Designing a minibinder for a putative gamma-glutamylcyclotransferase

The target is a putative gamma-glutamylcyclotransferase from Rhodospirillales, possibly one domain of the full protein.

Target sequence: MLLFAYGTLLDPDVRSIVLGRPSPDGEGRPALLRGYRRVAVVGEAFPALAEDPAGTVAGRLFPLRNDFERQRVQFFEGYAQTLVESVVECSVAGPVPAFACLGSAGLVLGGEGWDFASWVEAHKPTYLSATAAWMAAWETGLVERALDNWAAHGRGLAQSAAL

Starting binder, 91 residues: MSEIKKEVKKKLEILKEKLEEMGIPKKDYSEFIKDVVNNDDLDEEFLEYIGVTLDVLIHAIEPSKNDPDVREILKRRIVRIMKNMRKQIKK

Backbone model:
Amino acid sequence: MLLFAYGTLLDPDVRSIVLGRPSPDGEGRPALLRGYRRVAVVGEAFPALAEDPAGTVAGRLFPLRNDFERQRVQFFEGYAQTLVESVVECSVAGPVPAFACLGSAGLVLGGEGWDFASWVEAHKPTYLSATAAWMAAWETGLVERALDNWAAHGRGLAQSAAL
Amino acid sequence: MSEIKKEVKKKLEILKEKLEEMGIPKKDYSEFIKDVVNNDDLDEEFLEYIGVTLDVLIHAIEPSKNDPDVREILKRRIVRIMKNMRKQIKK
Repeated sequence: MLLFAYGTLLDPDVRSIVLGRPSPDGEGRPALLRGYRRVAVVGEAFPALAEDPAGTVAGRLFPLRNDFERQRVQFFEGYAQTLVESVVECSVAGPVPAFACLGSAGLVLGGEGWDFASWVEAHKPTYLSATAAWMAAWETGLVERALDNWAAHGRGLAQSAAL
Repeated sequence: MSEIKKEVKKKLEILKEKLEEMGIPKKDYSEFIKDVVNNDDLDEEFLEYIGVTLDVLIHAIEPSKNDPDVREILKRRIVRIMKNMRKQIKK
């Protein structure tokens, strides 16, 4: 299983906290997601993807070692964005399936792009602390059950709001 | 009232107290609490989902964070979660 990171999960410290293990940049590969552009979210430090048929999003593919790690990523993304499988252009392997946080229902999208280096300078220390606090609520039995419900309800909710 | 709903109501009271301590305005959580308490058609599976979610929210607030910027990030996440759950309840 592969994760396509395009936002805060590009950061190895955030990604390692979310996965519950070290996840160095060296295990990732450059990749492109077609049909979207990465944009700022009004009032938030994290980005979202806006649909754009002519657009591409530069990001990286990282391994998810098992379905438990996919569930941790969904818990991290939770109620803001839905983790779905999509086709991503890997720099080495060409088109591959990968999980990505797509959808922006309930978010107010800015007009400007989102810049990772700027986020590292301005937001990373606070965001990392908030991520650690949020992921500390992870309990394998309880969170696994919540993730199944969140994924099912989140997808239904995003579809209902899509018009 | 089912035993699961009684437990959910207890967790809602705990969450309400913590949201007040964080300074979250009543308008951001009162309708969520009302929608859960007053809806007699929620099945046990969905009530269990609500209960687990409340445990996550309560635990994410604890232990107290003294960083105002971290606290604001968590406030926005919690408010967003409650708003999204309200939409699910209405389905």

The site is a largely helical surface, including target Phe75, Ala130 and Trp134, bordered by loops carrying Glu44 and Tyr79. The binder meets it mainly with helices 3 and 4. Nothing here is tested at the bench: all structures and effects on binding are computed. Each round mutates the incumbent, the best design so far.

1. Problem: Is E48L/R80K/K87I/K91R predicted to improve recognition of the target? Solution: No, it worsens greatly, and the model cannot place the binder reliably. In the starting design, binder Arg80 on helix 4 forms a salt bridge with target Glu44, and terminal Lys91 hydrogen-bonds to target Ser160; binder Glu48 and Lys87 make no lasting contact. Lysine keeps arginine's charge but lacks its broad guanidinium group, which may matter, though no single mutation can be blamed.

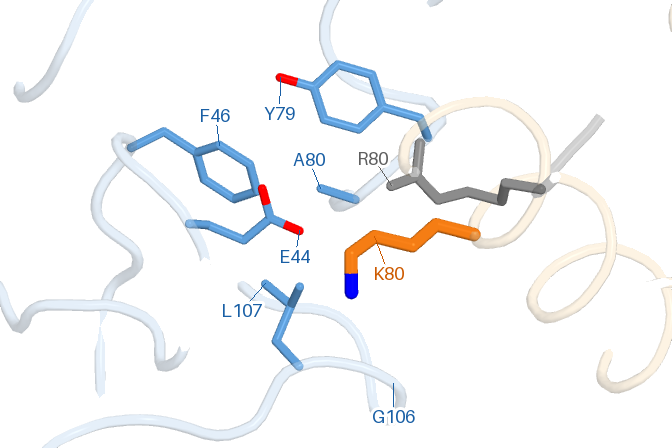
R80K near target Glu44, Ala80 and Leu107, with the old side chain gray, the new one orange and target residues blue. The close-ups each come from a single predicted structure, whose polar contacts are dashed; the description keeps to bonds found in a majority of the models.

2. Problem: Is modelled binding lower or higher after V56A/I73V/R76M/N84L? Solution: Much lower, with no dependable pose. Binder Val56 on helix 3 rests against target Phe75 and Trp134. On helix 4, Ile73 meets target Thr126 and Ala130, Arg76 pairs with target Glu44, and Asn84 grazes target Tyr79. Shrinking hydrophobic side chains while removing a salt bridge plausibly costs too much.

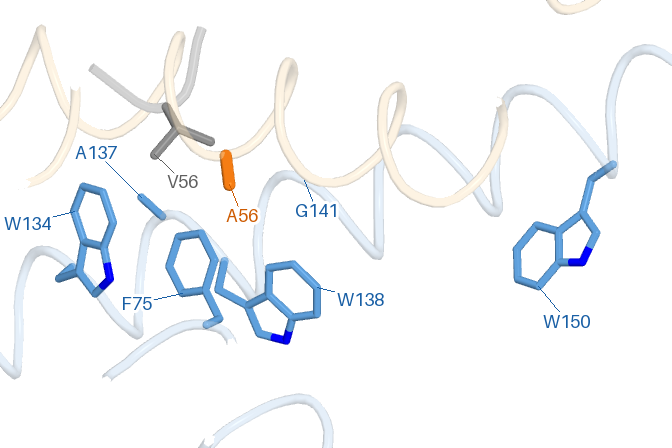
V56A beside target Phe75, Trp134 and Trp138.

3. Problem: Relative to the incumbent, is V52F a tighter or a looser binder in the model? Solution: Tighter. On helix 3, binder Val52 touches target Ala146, whereas phenylalanine lies against target Trp138, Gly141, Leu142 and Arg145. The pose shifts: binder Val56 trades target Trp134 for Trp138, binder His59 gains target Thr140 and a hydrogen bond to Glu144, and binder Tyr49 leaves target His153. The flat ring probably fills the space above Gly141, which has no side chain. This variant becomes the incumbent.

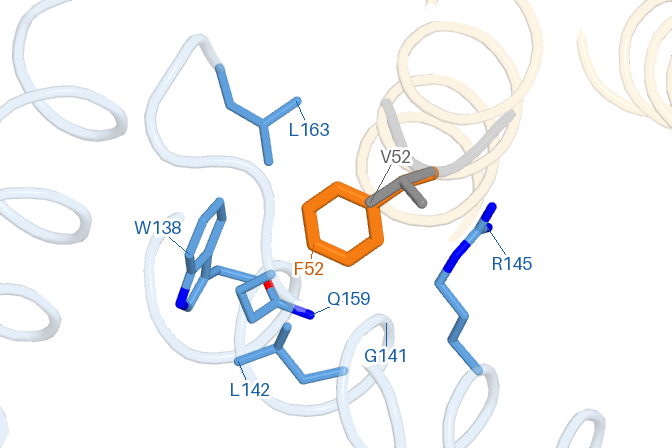
V52F among target Trp138, Gly141, Leu142 and Arg145, with the old binder laid onto the new pose.

4. Problem: Should we expect N39S/E45F/Y49K/A60M to bind worse than the incumbent? Solution: Yes, far worse. Binder positions 39, 45 and 49 hold no stable contact before or after. On helix 3, Met60 keeps alanine's contact with target Trp134 and adds Ala137, but binder Leu57 and Ile78 lose Trp134. The longer side chain may crowd its neighbours off that ring, although its effect is not isolated.

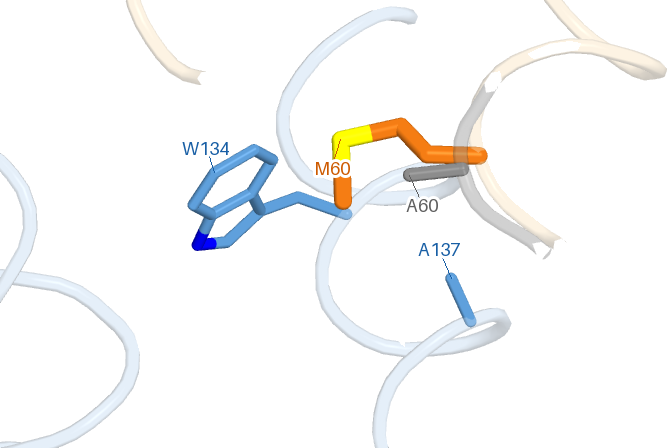
A60M next to target Trp134 and Ala137.

5. Problem: G51Y, a good idea or a bad one for predicted binding? Solution: Bad; it drops steeply. Binder Gly51 on helix 3 just brushes target Arg145. Tyrosine finds no steady partner, and binder Ile78 loses target Trp134. These small changes do not explain so large a fall.

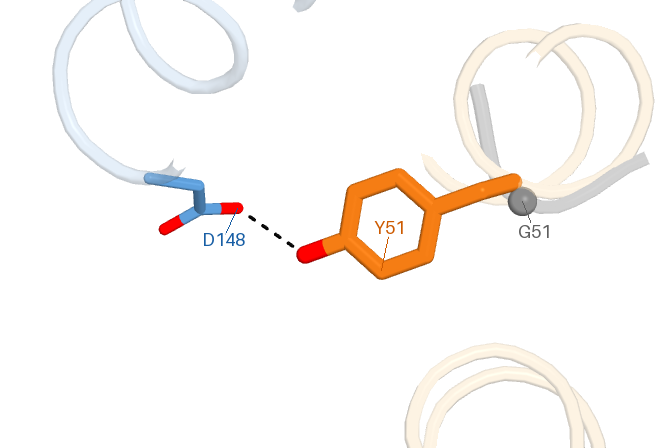
G51Y with target Asp148.

6. Problem: Does K11M/F52I/V56L/N84R confer better recognition in the model? Solution: No, much worse. The pose moves, binder Ile52 meets only target Ala146, and Leu56 keeps target Phe75 but not Ala137 or Trp138. Binder Arg84 retains asparagine's hydrogen bond to the target backbone at Tyr79 but not at Gly78, and binder His59 loses target Glu144. Met11 on helix 1 removes a positive charge near target Arg145, and binder Glu45 gains a salt bridge to target Arg155, evidently without making up the loss.

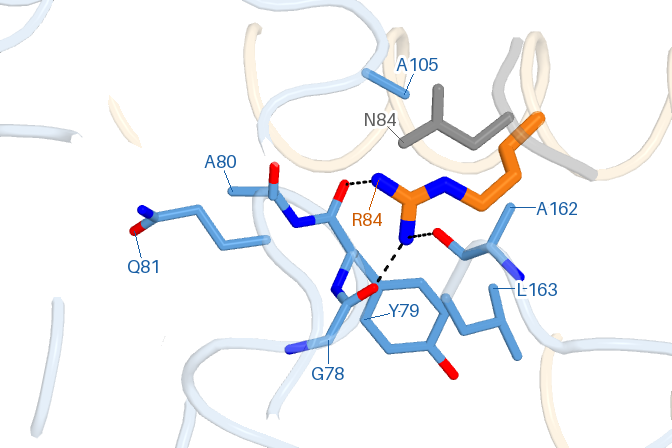
N84R near target Gly78, Tyr79 and Ala80.

7. Problem: After R76P, is computed binding lower or higher? Solution: Far lower, and the binder's placement becomes uncertain. Binder Arg76 lies against target Glu44 and forms a salt bridge with it. Proline removes the charge and cannot donate the backbone hydrogen bond that helix 4 needs, so either loss could be responsible.

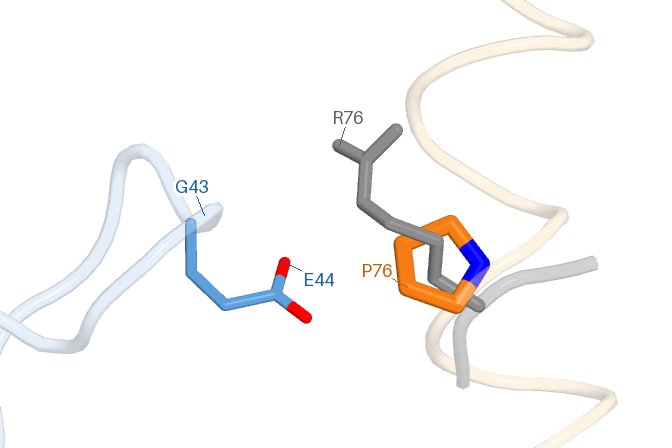
R76P beside target Gly43 and Glu44.

8. Problem: Is V70M/R76Y/R77A/I81L predicted to be tighter or looser than the incumbent? Solution: Much looser, with no trustworthy pose. All these positions lie on helix 4, where binder Val70 meets target Ala130, Arg76 pairs with Glu44, Arg77 leans on Tyr79 and Trp134, and Ile81 touches Tyr79. Tyrosine cannot replace the salt bridge, and alanine lacks arginine's reach, but the damage cannot be apportioned.

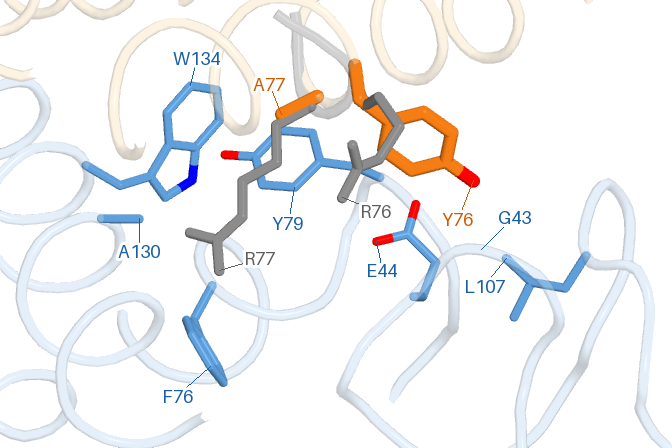
R77A and R76Y near target Glu44, Tyr79 and Trp134, with the variant laid onto the earlier design's pose.

9. Problem: In deciding what to keep, should we expect F52I to bind worse than the incumbent? Solution: Yes, worse. Binder Ile52 abandons the target patch around Gly141 for Ala146, the partner of the original valine. As the pose shifts, binder Val56 loses target Ala137 and Trp138, and His59 its hydrogen bond to Glu144. Binder Tyr49 gains target Trp150, and Arg76 and Arg77 find target backbone hydrogen bonds, yet these do not compensate. Hydrophobicity alone seems insufficient; the ring's size and shape appear to matter.

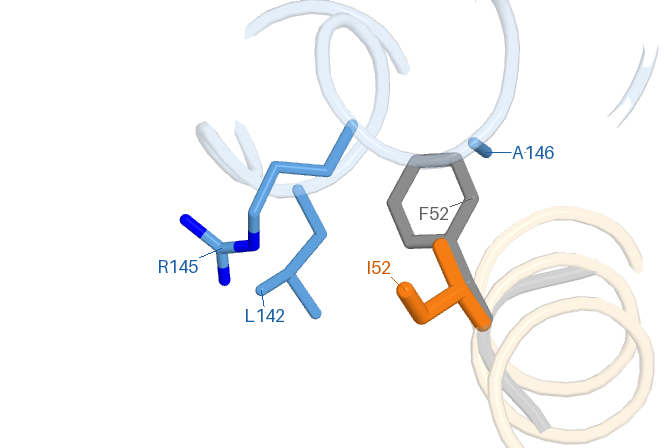
F52I near target Leu142, Arg145 and Ala146, with the old binder laid onto the new pose.

10. Problem: Is E7I/E48D/P63A/Q88K a good or a bad idea for modelled affinity? Solution: Good; it rises. On helix 3, binder Asp48 keeps glutamate's salt bridge to target Arg145 and packs against it, while losing a backbone hydrogen bond. Binder Ile7 now skims target Asp148, Ala63 touches target Ala133 less than proline does, and position 88 stays free. Binder Lys11 gains a salt bridge to Asp148, though binder Asp55 also nears that acid and Ile78 loses target Trp134. Better charge pairing may help, as may removing a helical proline, but neither is isolated. All four mutations pass into the new incumbent.

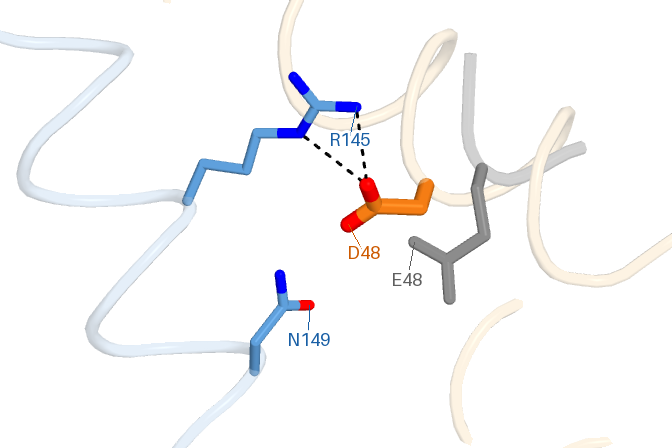
E48D beside target Arg145 and Asn149.

11. Problem: Is recognition expected to improve with V70M? Solution: No, it worsens sharply. On helix 4, binder Met70 keeps valine's contacts with target Ser129 and Ala130 and adds Ala133, while binder Arg80 gains target Ala80. The contacts do not account for the decline; perhaps a long, flexible side chain fits poorly against these small residues. This mutation may also have hurt in round 8.

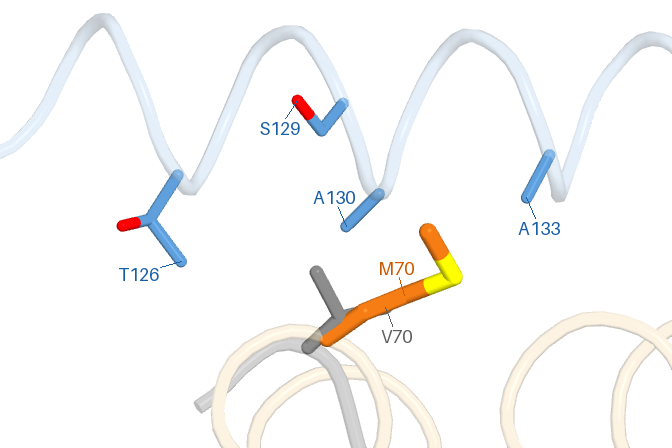
V70M facing target Ser129, Ala130 and Ala133.

12. Problem: Does K11R/D55P/I73F/I81L leave predicted binding lower or higher? Solution: Lower. Binder Arg11 preserves the salt bridge to target Asp148, Leu81 preserves contact with target Tyr79 and Trp134, and Phe73 swaps target Thr126 for Tyr127. Binder Pro55 removes an acid near target Glu144 and Asp148 but may distort helix 3, where Asp48 stops packing against target Arg145. The proline is a suspect, though not tested alone.

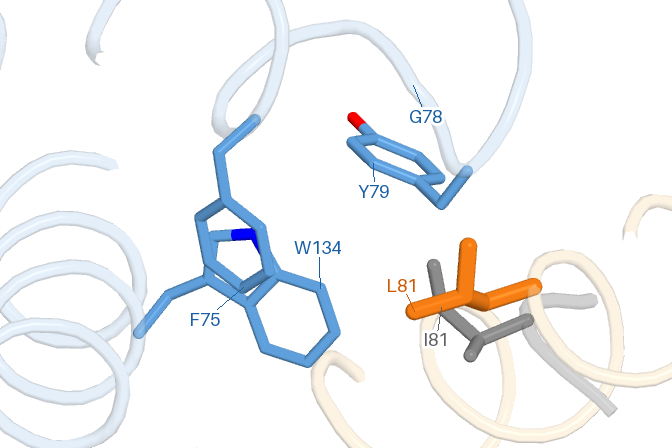
I81L near target Phe75, Tyr79 and Trp134.

13. Problem: By prediction, is E3L tighter or looser than the incumbent? Solution: Neither; affinity is about the same. Binder position 3, on helix 1, has no lasting target contact as glutamate or leucine, which probably explains the indifference. The incumbent stays.

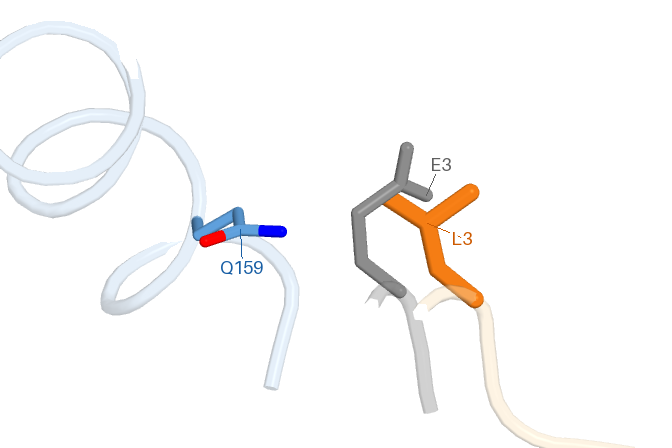
E3L with target Gln159.

14. Problem: Should F52Y/A60F/R77F/R80T be expected to bind worse than the incumbent? Solution: Yes, much worse, and the model settles on no convincing pose. Tyrosine adds a hydroxyl where binder Phe52 fits against target Trp138 and Leu142. Phenylalanines replace binder Ala60 and Arg77, both against target Trp134, and threonine removes binder Arg80's salt bridge to target Glu44. Crowding and lost charge are both plausible causes, so tyrosine's own effect remains unknown.

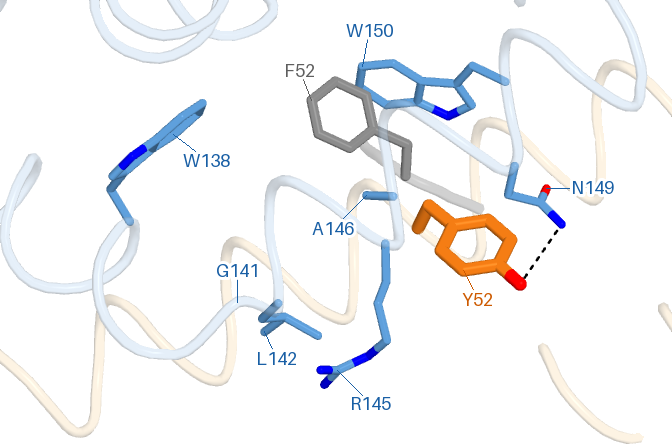
F52Y among target Trp138, Gly141, Leu142 and Arg145.

15. Problem: What about D28E/Y49E/R77K/I81T, good or bad for computed binding? Solution: Neither; it holds steady. Binder Glu49 forms a salt bridge with target Arg145, which tyrosine only grazes. Binder Lys77 keeps target Trp134 and exchanges Tyr79 for a hydrogen bond to the Phe76 backbone, while Thr81 keeps Tyr79 but loses Trp134. Position 28, on helix 2, stays out of contact. Gains and losses may cancel, and the incumbent is retained.

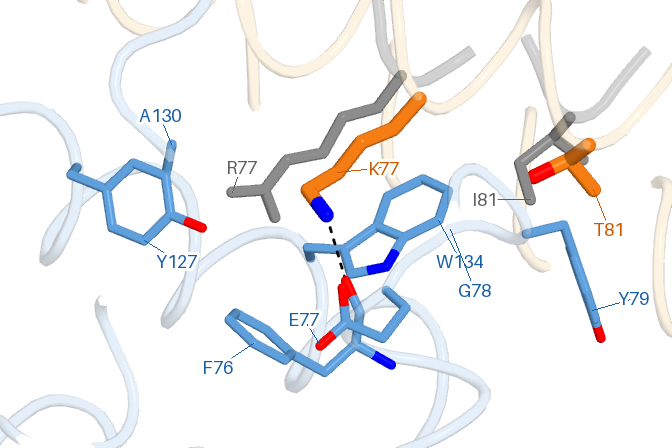
R77K and I81T near target Phe76, Tyr79 and Trp134.

16. Problem: Does M85L improve predicted recognition? Solution: No; it is essentially unaffected. Neither methionine nor leucine at this helix 4 position engages the target, so the swap apparently costs and earns little. It is not carried forward.

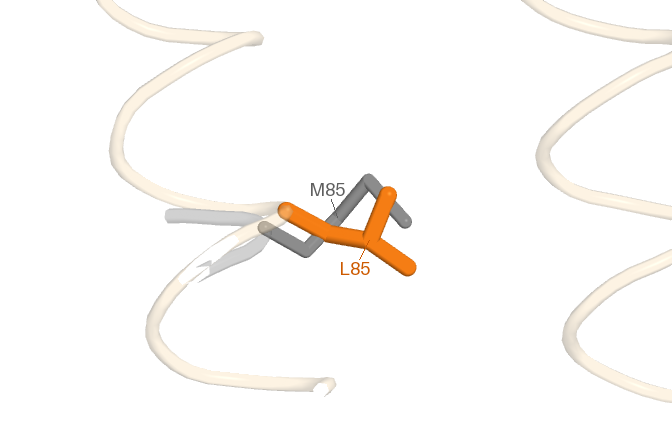
M85L, with no target residue close enough to be drawn.

17. Problem: Is binding modelled as lower or higher after I24V/D48E/F52V/H59N? Solution: Far lower. Binder Val52 keeps only target Arg145, giving up Trp138, Gly141 and Leu142. Binder Asn59 still meets target Ala137 and Thr140 but loses histidine's hydrogen bond to Glu144. Binder Glu48 retains the Arg145 salt bridge without the packing, and loop position 24 makes no contact either way. Rounds 3 and 9 suggest that losing the ring contributes.

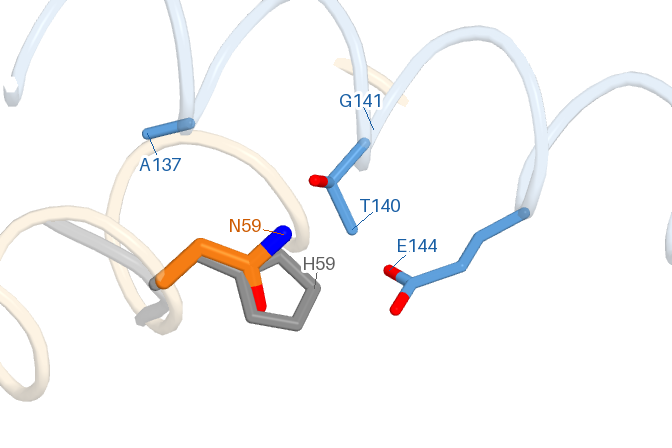
H59N beside target Ala137, Thr140 and Glu144.

18. Problem: Is F52L/V56K/I78L/N84L expected to bind more tightly or more loosely than the incumbent? Solution: Much more loosely, with no reliable placement. The binder loses its Phe52 ring, and lysine brings a charge to where Val56 nestles among target Phe75, Ala137 and Trp138. Leu84 cannot make asparagine's side-chain hydrogen bonds to the target backbone, while binder Ile78 has only a glancing contact with Trp134 to lose. Several of these changes could hurt.

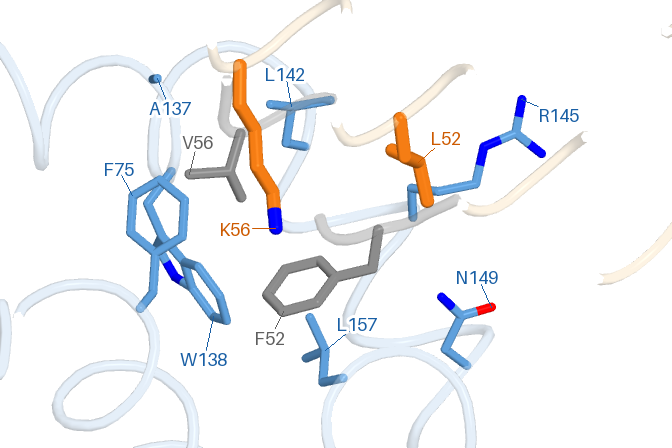
V56K and F52L near target Phe75, Trp138 and Leu142.

The best design is the incumbent from round 10, carrying E7I/E48D/V52F/P63A/Q88K. It is predicted to bind far better than the start, with a confidently modelled interface.

Final binder: MSEIKKIVKKKLEILKEKLEEMGIPKKDYSEFIKDVVNNDDLDEEFLDYIGFTLDVLIHAIEASKNDPDVREILKRRIVRIMKNMRKKIKK

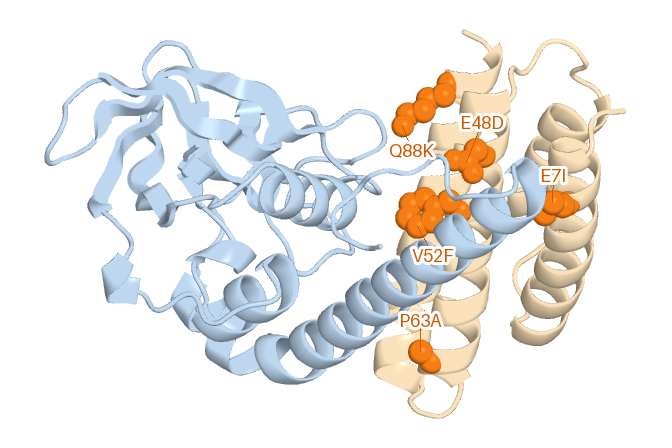
The whole final complex, with the target pale blue, the binder pale orange and side chains that differ from the start as orange spheres.

What does this target want? The predictions most clearly favor phenylalanine at binder position 52, against target Trp138, Gly141, Leu142 and Arg145; valine and isoleucine both do less well. Around it, the favored design keeps compact hydrophobic residues at 56, 60 and 70, and aliphatic Leu57, Ile73, Leu74 and Ile81 over the surface around target Ala130 and Trp134. A long, basic side chain at binder position 77 also lies on Trp134.

At the rim, the favored design pairs binder Arg76 and Arg80 with target Glu44, Asp48 with Arg145, and Lys11 with Asp148. Binder His59 hydrogen-bonds to target Glu144, and Asn84 to the backbone of target Gly78 and Tyr79. Support for most of these comes only from combined mutations.

The predictions disfavor tyrosine at binder position 51, methionine at 70 and proline at 76, each tested alone. Combinations that put bulk at 60 or charge at 56 also fare badly in the model, and an added contact is no assurance of better predicted binding.